The target was a helix-turn-helix domain from Pseudomonadota.

Target sequence: MIAGREVISSIEALMQARTLYRDANLTLGRLARRAGIPARQISGAINRTTGKNVSQYVNEFRIAEACQLLQSTDKPVAAIMFEAGFQTKSNFNREFRRVTGLSPVEWRQQKSGAA

Starting nanobody sequence: DVQLVESGGGLVQAGGSLRVSCAASGRSVLIPASGWFRQAPGKEREFVAAINFLTGKTYYADSVKGRFTISRDSAKNTVYLQMNSLKPEDTAVYYCAAIASVSATDPRDEDNYNYWGQGTQVTVSS

Predicted starting complex, target first:
Amino acid sequence: MIAGREVISSIEALMQARTLYRDANLTLGRLARRAGIPARQISGAINRTTGKNVSQYVNEFRIAEACQLLQSTDKPVAAIMFEAGFQTKSNFNREFRRVTGLSPVEWRQQKSGAA
Amino acid sequence: DVQLVESGGGLVQAGGSLRVSCAASGRSVLIPASGWFRQAPGKEREFVAAINFLTGKTYYADSVKGRFTISRDSAKNTVYLQMNSLKPEDTAVYYCAAIASVSATDPRDEDNYNYWGQGTQVTVSS
């Protein structure tokens, strides 16, 4: 008996073990096995609760970590991209702009200026 | 885990201003958003303001719009609530809270918050 918000809570707990979303090869199947929840139930809960597909949802964790690293370190954007679990610059830049509204360089510059 | 510590509460006369602060410390956990809630004696805790750290978007309860401003100092890992034109109705314990989830679509819903501070008292005298 798992309501959609309980499914989301279980997945969020797994994502706080940062290695899960950092795995560029993470699949819905692997997520389902790790969570102990059928894959269809996970994708359905994410879509109903957030309006996103699983890929977008996982990428939001990756972008959140990328933002934290951009703010707290001097690491090059490319290094941060790979550490967060992205494999290509085009995917990273697209998802970064989707989530934050800015490019990674713009975002870092804005947050540094606010310091 | 994350620890949240509020400061800056106190006694102020109606029409006055006060700034409360929330400092986050502890082991790194992804924190996409943070907010303020308040609870007056005998009332339910209610949403006051929130900020999404990824987008910079801010959210306010209708009762405080135009009077309160939430902001963040990313270098100090600190969130502020600037409270202007204070009214006796603003008297409450103010709680800082943080969302450790990207799935939390409504930062006004207190059930989406994973970490809570102990609160700071704000008292507005007439």

The structures here were modeled rather than measured, so every effect on binding is a prediction.

The first candidate changed the binder's L to H at position 30 in CDR1, F to T at 53 in CDR2, and A to K at 100 and S to N at 101 in CDR3. The result was a large predicted loss. Binder L30 had nestled against target Y21, F61, A64 and E65, while A100 and S101 had hydrogen-bonded to target Q16 and E12, respectively. Polar histidine may have suited leucine's site poorly, but the candidate could not be placed reliably, and no single swap could be blamed.

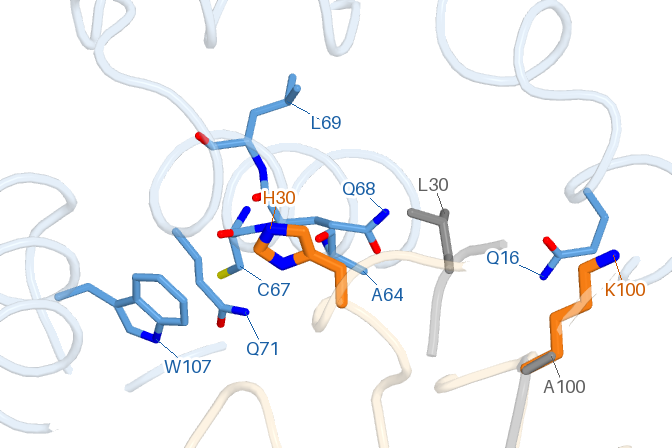
L to H at 30 and A to K at 100, laid onto the earlier pose near target Q16, A64 and Q68, with old side chains gray, new ones orange and target residues blue. Each close-up shows one of several predicted models, with close polar atoms joined by dashes; the text goes by what most predictions agree on, which may be fewer bonds.

Two CDR3 swaps came next, I to L at position 99 and D to N at 111. This candidate was inferior by the score to the starting design, still the running best. Neither original residue had held a steady target contact, and the new pose was uncertain, so the contacts offered no explanation.

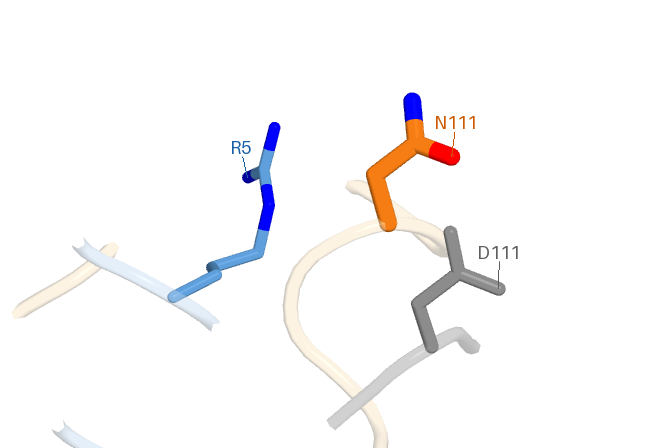
D to N at position 111, with target R5.

Changing T to N at position 55 in CDR2 and S to F at 103 in CDR3 gave a predicted loss. Binder T55 had only grazed target V99 and T100, but S103 had hydrogen-bonded to target E12 through both backbone and side chain. Phenylalanine removed the hydroxyl and added bulk, a plausible cost, though no dependable pose emerged to check this.

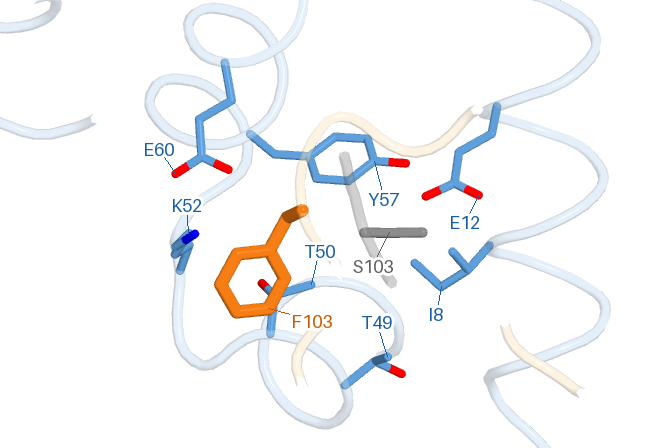
S to F at position 103, among target I8, E12, T50 and Y57.

The next candidate paired L to V at position 54 in CDR2 with V to N at 102 in CDR3, and was far inferior by the score. Binder L54 had rested against target A64 and C67, and V102 against target Y57, E60 and F61. Altering two nonpolar contacts at once may have been too much, but the new arrangement was unresolved.

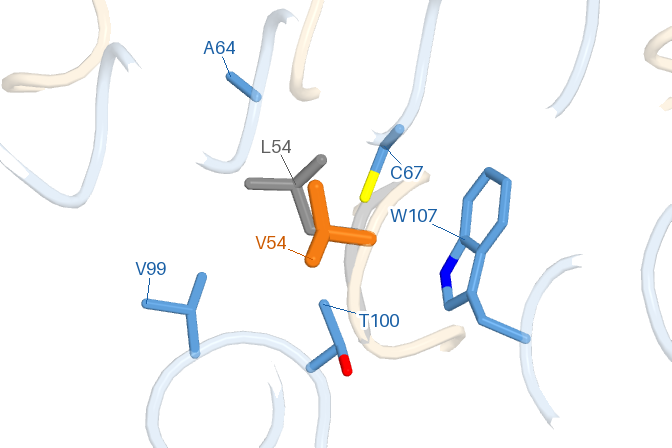
L to V at position 54, overlaid on the earlier pose beside target A64, C67 and W107.

L to V at position 54 was then combined with S to A at 103, for a predicted gain. Binder V54 lost leucine's contact with target C67 but kept A64 and the backbone hydrogen bond to W107. Binder A103 held target E12 by its backbone alone, and V102 added a backbone bond to that glutamate, perhaps compensating for the missing hydroxyl. Binder L30 slipped away from target Y21. Both swaps entered the running best.

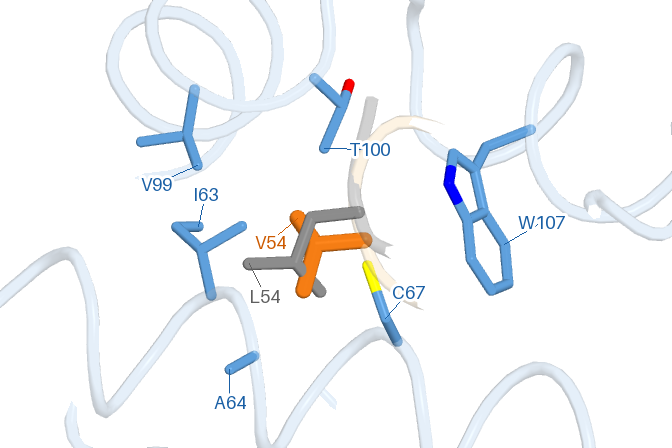
L to V at position 54, with target A64, C67, V99 and W107.

Another candidate carried R to K at position 27 and L to I at 30 in CDR1, with T to N at 55 and A to P at 100. A large predicted loss followed, with no trustworthy pose. Binder R27 and T55 had made little or no contact, whereas the backbones of L30 and A100 had both bonded to target Q16. Proline restricts the backbone and isoleucine branches close to it, so either might have disturbed that arrangement.

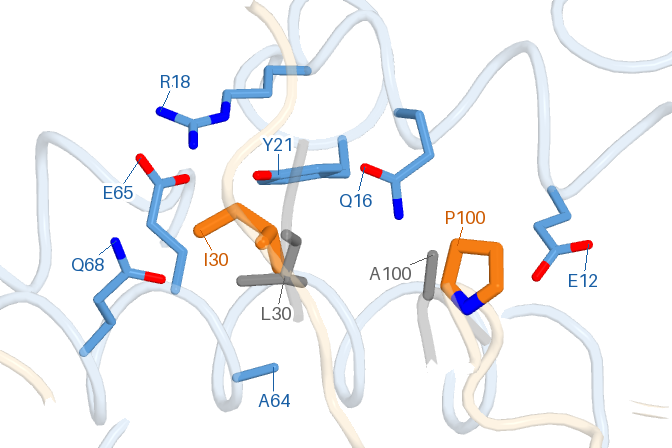
L to I at 30 and A to P at 100, near target Q16, Y21, A64 and E65.

With G to L at position 56 in CDR2 and P to L at 107 in CDR3, the design was superior by the score. Binder G56 had made no steady contact, but leucine reached target W107 and Q110. Covering tryptophan with a nonpolar side chain was the likelier benefit, since binder position 107 stayed off the interface. Elsewhere, binder S74 formed a backbone bond to target Q71, and binder V29 loosened from target Q16. Both swaps were kept.

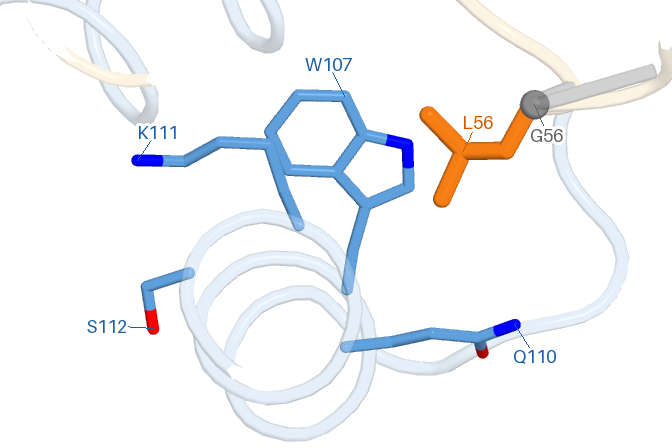
G to L at position 56, beside target W107, Q110 and K111.

The following candidate changed P to I at position 32 in CDR1, along with I to L at 99, A to L at 100 and D to N at 111. It brought a predicted gain, and all four swaps were carried forward. Binder L100 preserved the backbone bond to target Q16 and now laid its side chain against that residue, while binder I32 brushed target A64. The swaps at 99 and 111 made no lasting contact and had fared poorly as a pair, which suggested that the benefit came from position 100, position 32 or both.

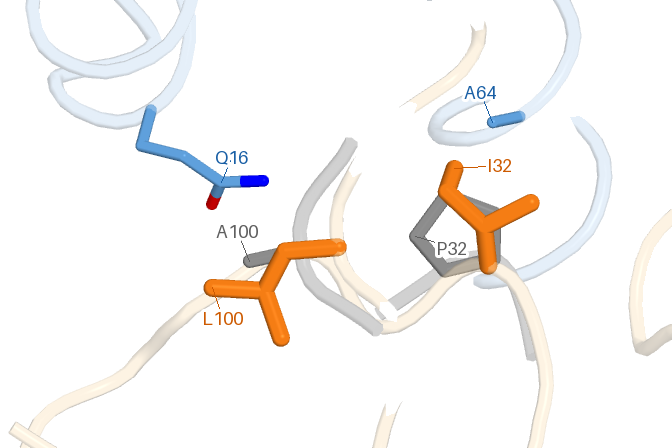
A to L at 100 and P to I at 32, with target Q16 and A64.

Swapping L to R at position 56 and V to L at 102 left the candidate inferior by the score. Binder R56 stayed against target W107 and added hydrogen bonds to Q71, Q110 and the W107 backbone. Binder L102 kept target E12, E60 and F61 but lost Y57. The new bonds may not have repaid the cost of stripping water from arginine, or leucine may have fitted less well than valine.

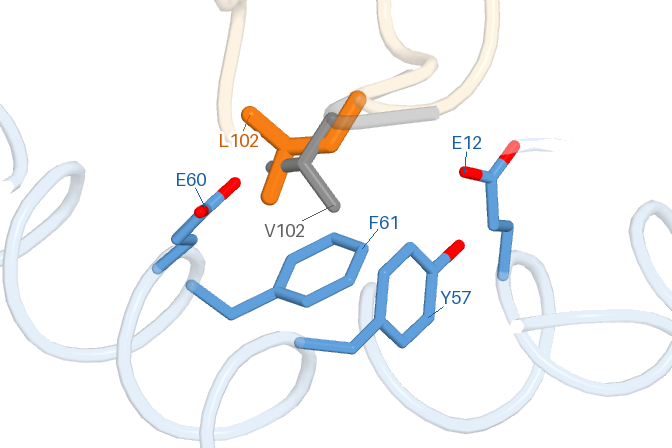
V to L at position 102, among target E12, Y57, E60 and F61.

Next came V to L at position 29 in CDR1, L to P at 30, L to M at 56 and A to T at 103. The predicted loss was large. Binder L29 gained packing against target Q16, M56 retained target W107 and Q110, and T103 added target I8, T50, Y57 and a side-chain bond to E12. Binder P30, however, lost target F61, Q68 and the backbone bond to Q16. Proline lacks both a backbone NH and leucine's reach, which probably outweighed the additions.

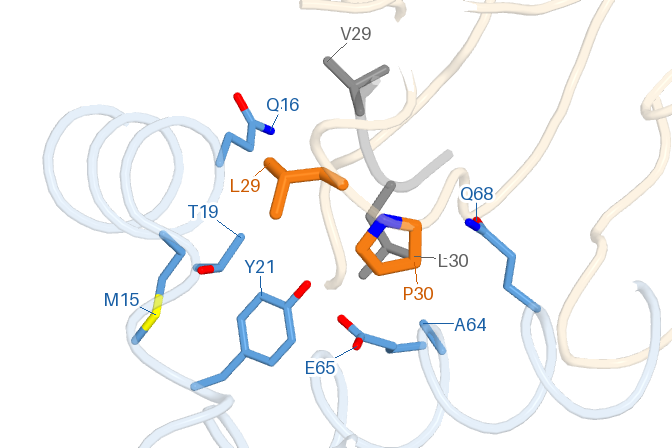
L to P at 30 and V to L at 29, near target Q16, Y21, A64 and E65.

A candidate with L to R at position 30 and S to G at 101 was far inferior by the score. Its placement was unreliable, leaving only the old contacts as clues. Arginine put a charge where binder L30 had met target Y21, F61 and A64, and glycine removed the hydroxyl that had bonded to target E12. Either could have mattered.

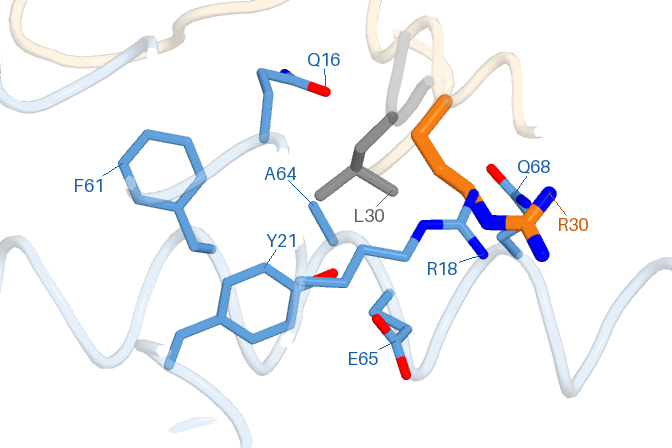
L to R at position 30, superimposed on the earlier pose among target Y21, F61, A64 and E65.

T to L at position 55 together with A to D at 103 produced a large predicted loss. Binder L55 met target T100 and binder D103 met target T50, but the aspartate also brought its negative charge close to target E12. Binder V102 lost its backbone bond to that glutamate, making repulsion between the two acids a likely cause.

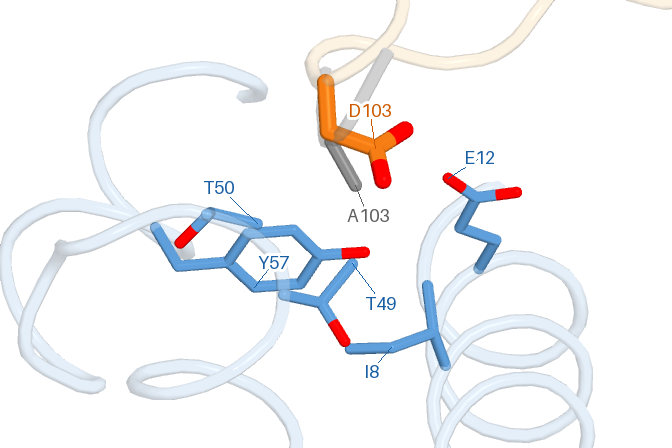
A to D at position 103, with target I8, E12 and T50.

The next swaps were V to T at position 29, V to T at 54, L to D at 100 and V to P at 102. By the score, this candidate was far inferior. Binder T29 gained contact with target Q16, but T54 and D100 stopped packing against target A64 and Q16, respectively, despite keeping their backbone bonds. Binder P102 retained valine's packing, yet both it and A103 lost their backbone bonds to target E12. Reduced nonpolar contact and proline's missing NH may both have contributed.

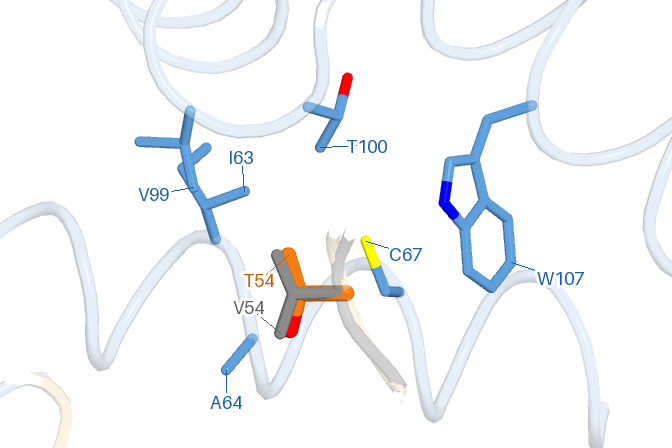
V to T at position 54, beside target A64, C67 and W107.

Changing S to E at position 28 in CDR1 and V to N at 102 left the design about level by the score, and the running best stood. Binder E28 replaced a hydrogen bond to target R18 with a salt bridge and packing. Binder L30 also reached target R18, and framework residue R72 leaned on target Q71. Meanwhile, binder N102 lost target Y57, and binder L100 lost its backbone bond to target Q16. These changes may have offset one another.

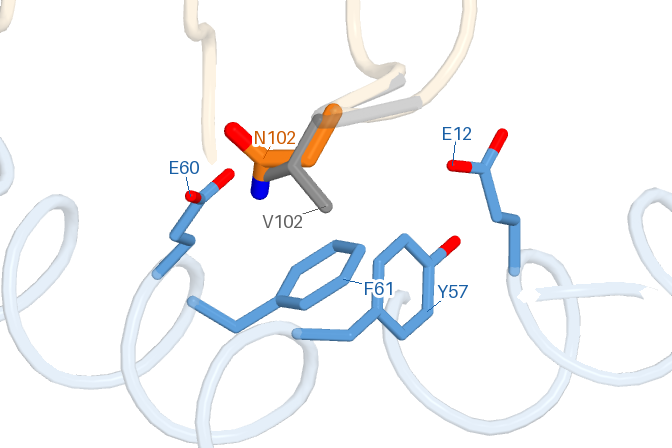
V to N at position 102, with target E12, Y57, E60 and F61.

A further candidate combined N to S at position 52 and F to L at 53 in CDR2 with A to V at 104 and E to Q at 110 in CDR3. It yielded a predicted gain and became the running best. Binder L53 only skimmed target C67 and W107, as phenylalanine had, and the other three had no steady contact before or after. The effect may have been indirect: in the binder's framework, R72 settled against target Q71 and W107, and D73 gained a backbone bond to Q71 as S74 lost its packing there.

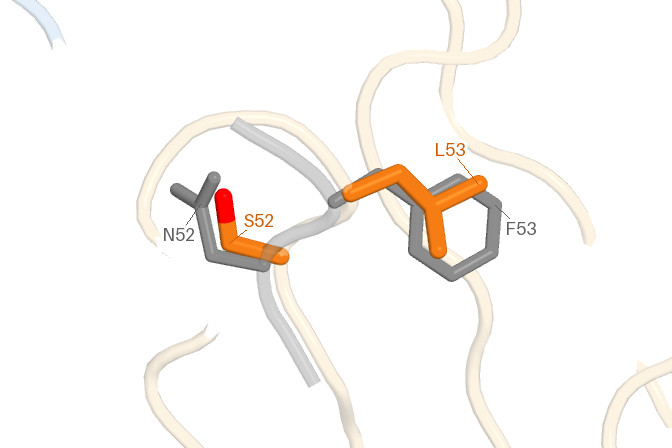
F to L at 53 and N to S at 52, with no target residue near enough to draw.

L to S at position 53 with S to Y at 101 was far inferior by the score. Binder S53 remained at the margin of the interface, while Y101 lay against target E12 without serine's hydrogen bond. Binder R72 lost its packing with target Q71 and W107, and L30 lost target Q68, although binder L56 and S74 picked up target K111 and Q71. Tyrosine may have been too long to place its hydroxyl for the bond, but the swap at 53 could also have contributed.

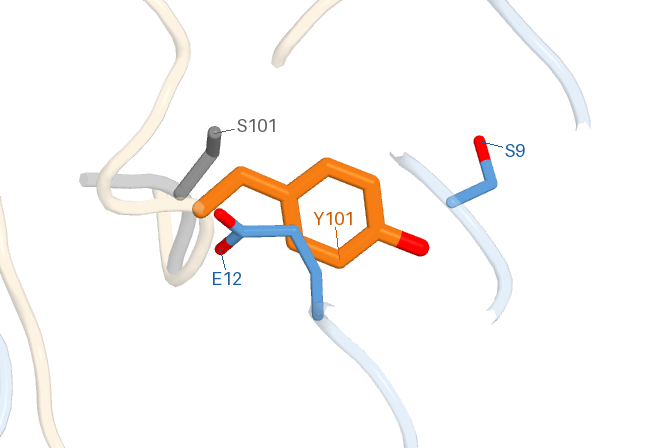
S to Y at position 101, beside target S9 and E12.

The overall best was therefore the candidate that added S52, L53, V104 and Q110 to the binder's inherited I32, V54, L56, L99, L100, A103, L107 and N111. It showed a large predicted gain over the start, with a confidently modeled interface.

Final nanobody sequence: DVQLVESGGGLVQAGGSLRVSCAASGRSVLIIASGWFRQAPGKEREFVAAISLVTLKTYYADSVKGRFTISRDSAKNTVYLQMNSLKPEDTAVYYCAALLSVAVTDLRDQNNYNYWGQGTQVTVSS

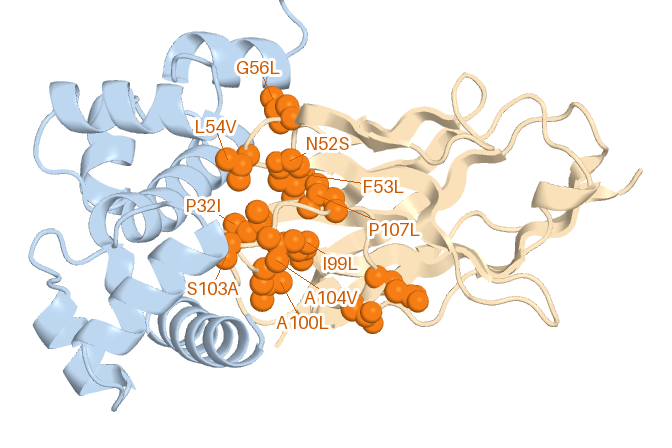
The whole final complex, with the target pale blue, the binder pale orange and side chains that differ from the start as orange spheres.

For this target, the predictions favored nonpolar side chains supported by backbone hydrogen bonds. In CDR1, that meant leucine at binder position 30, against target F61, A64, E65 and Q68 and bonded to Q16. Every candidate that replaced it suffered a large predicted loss, though always alongside other swaps. In CDR2, they favored valine at 54 against target A64, with its backbone bonded to W107, and leucine at 56 over target W107 and Q110. The binder's framework helped hold target Q71 through R72 and D73.

In CDR3, the predictions favored leucine at 100 against target Q16, followed by three compact residues bonded to target E12: serine at 101 through its hydroxyl, and valine at 102 and alanine at 103 through their backbones. That valine also covered target Y57, E60 and F61. With the caution that swaps were never tested singly, the predictions argued against proline at binder positions 30, 100 or 102, an acid at 100 or 103, and a bulky aromatic at 101 or 103. Added contacts generally did not rescue a candidate that gave up hydrogen bonds to target E12 or Q16 from the binder's backbone.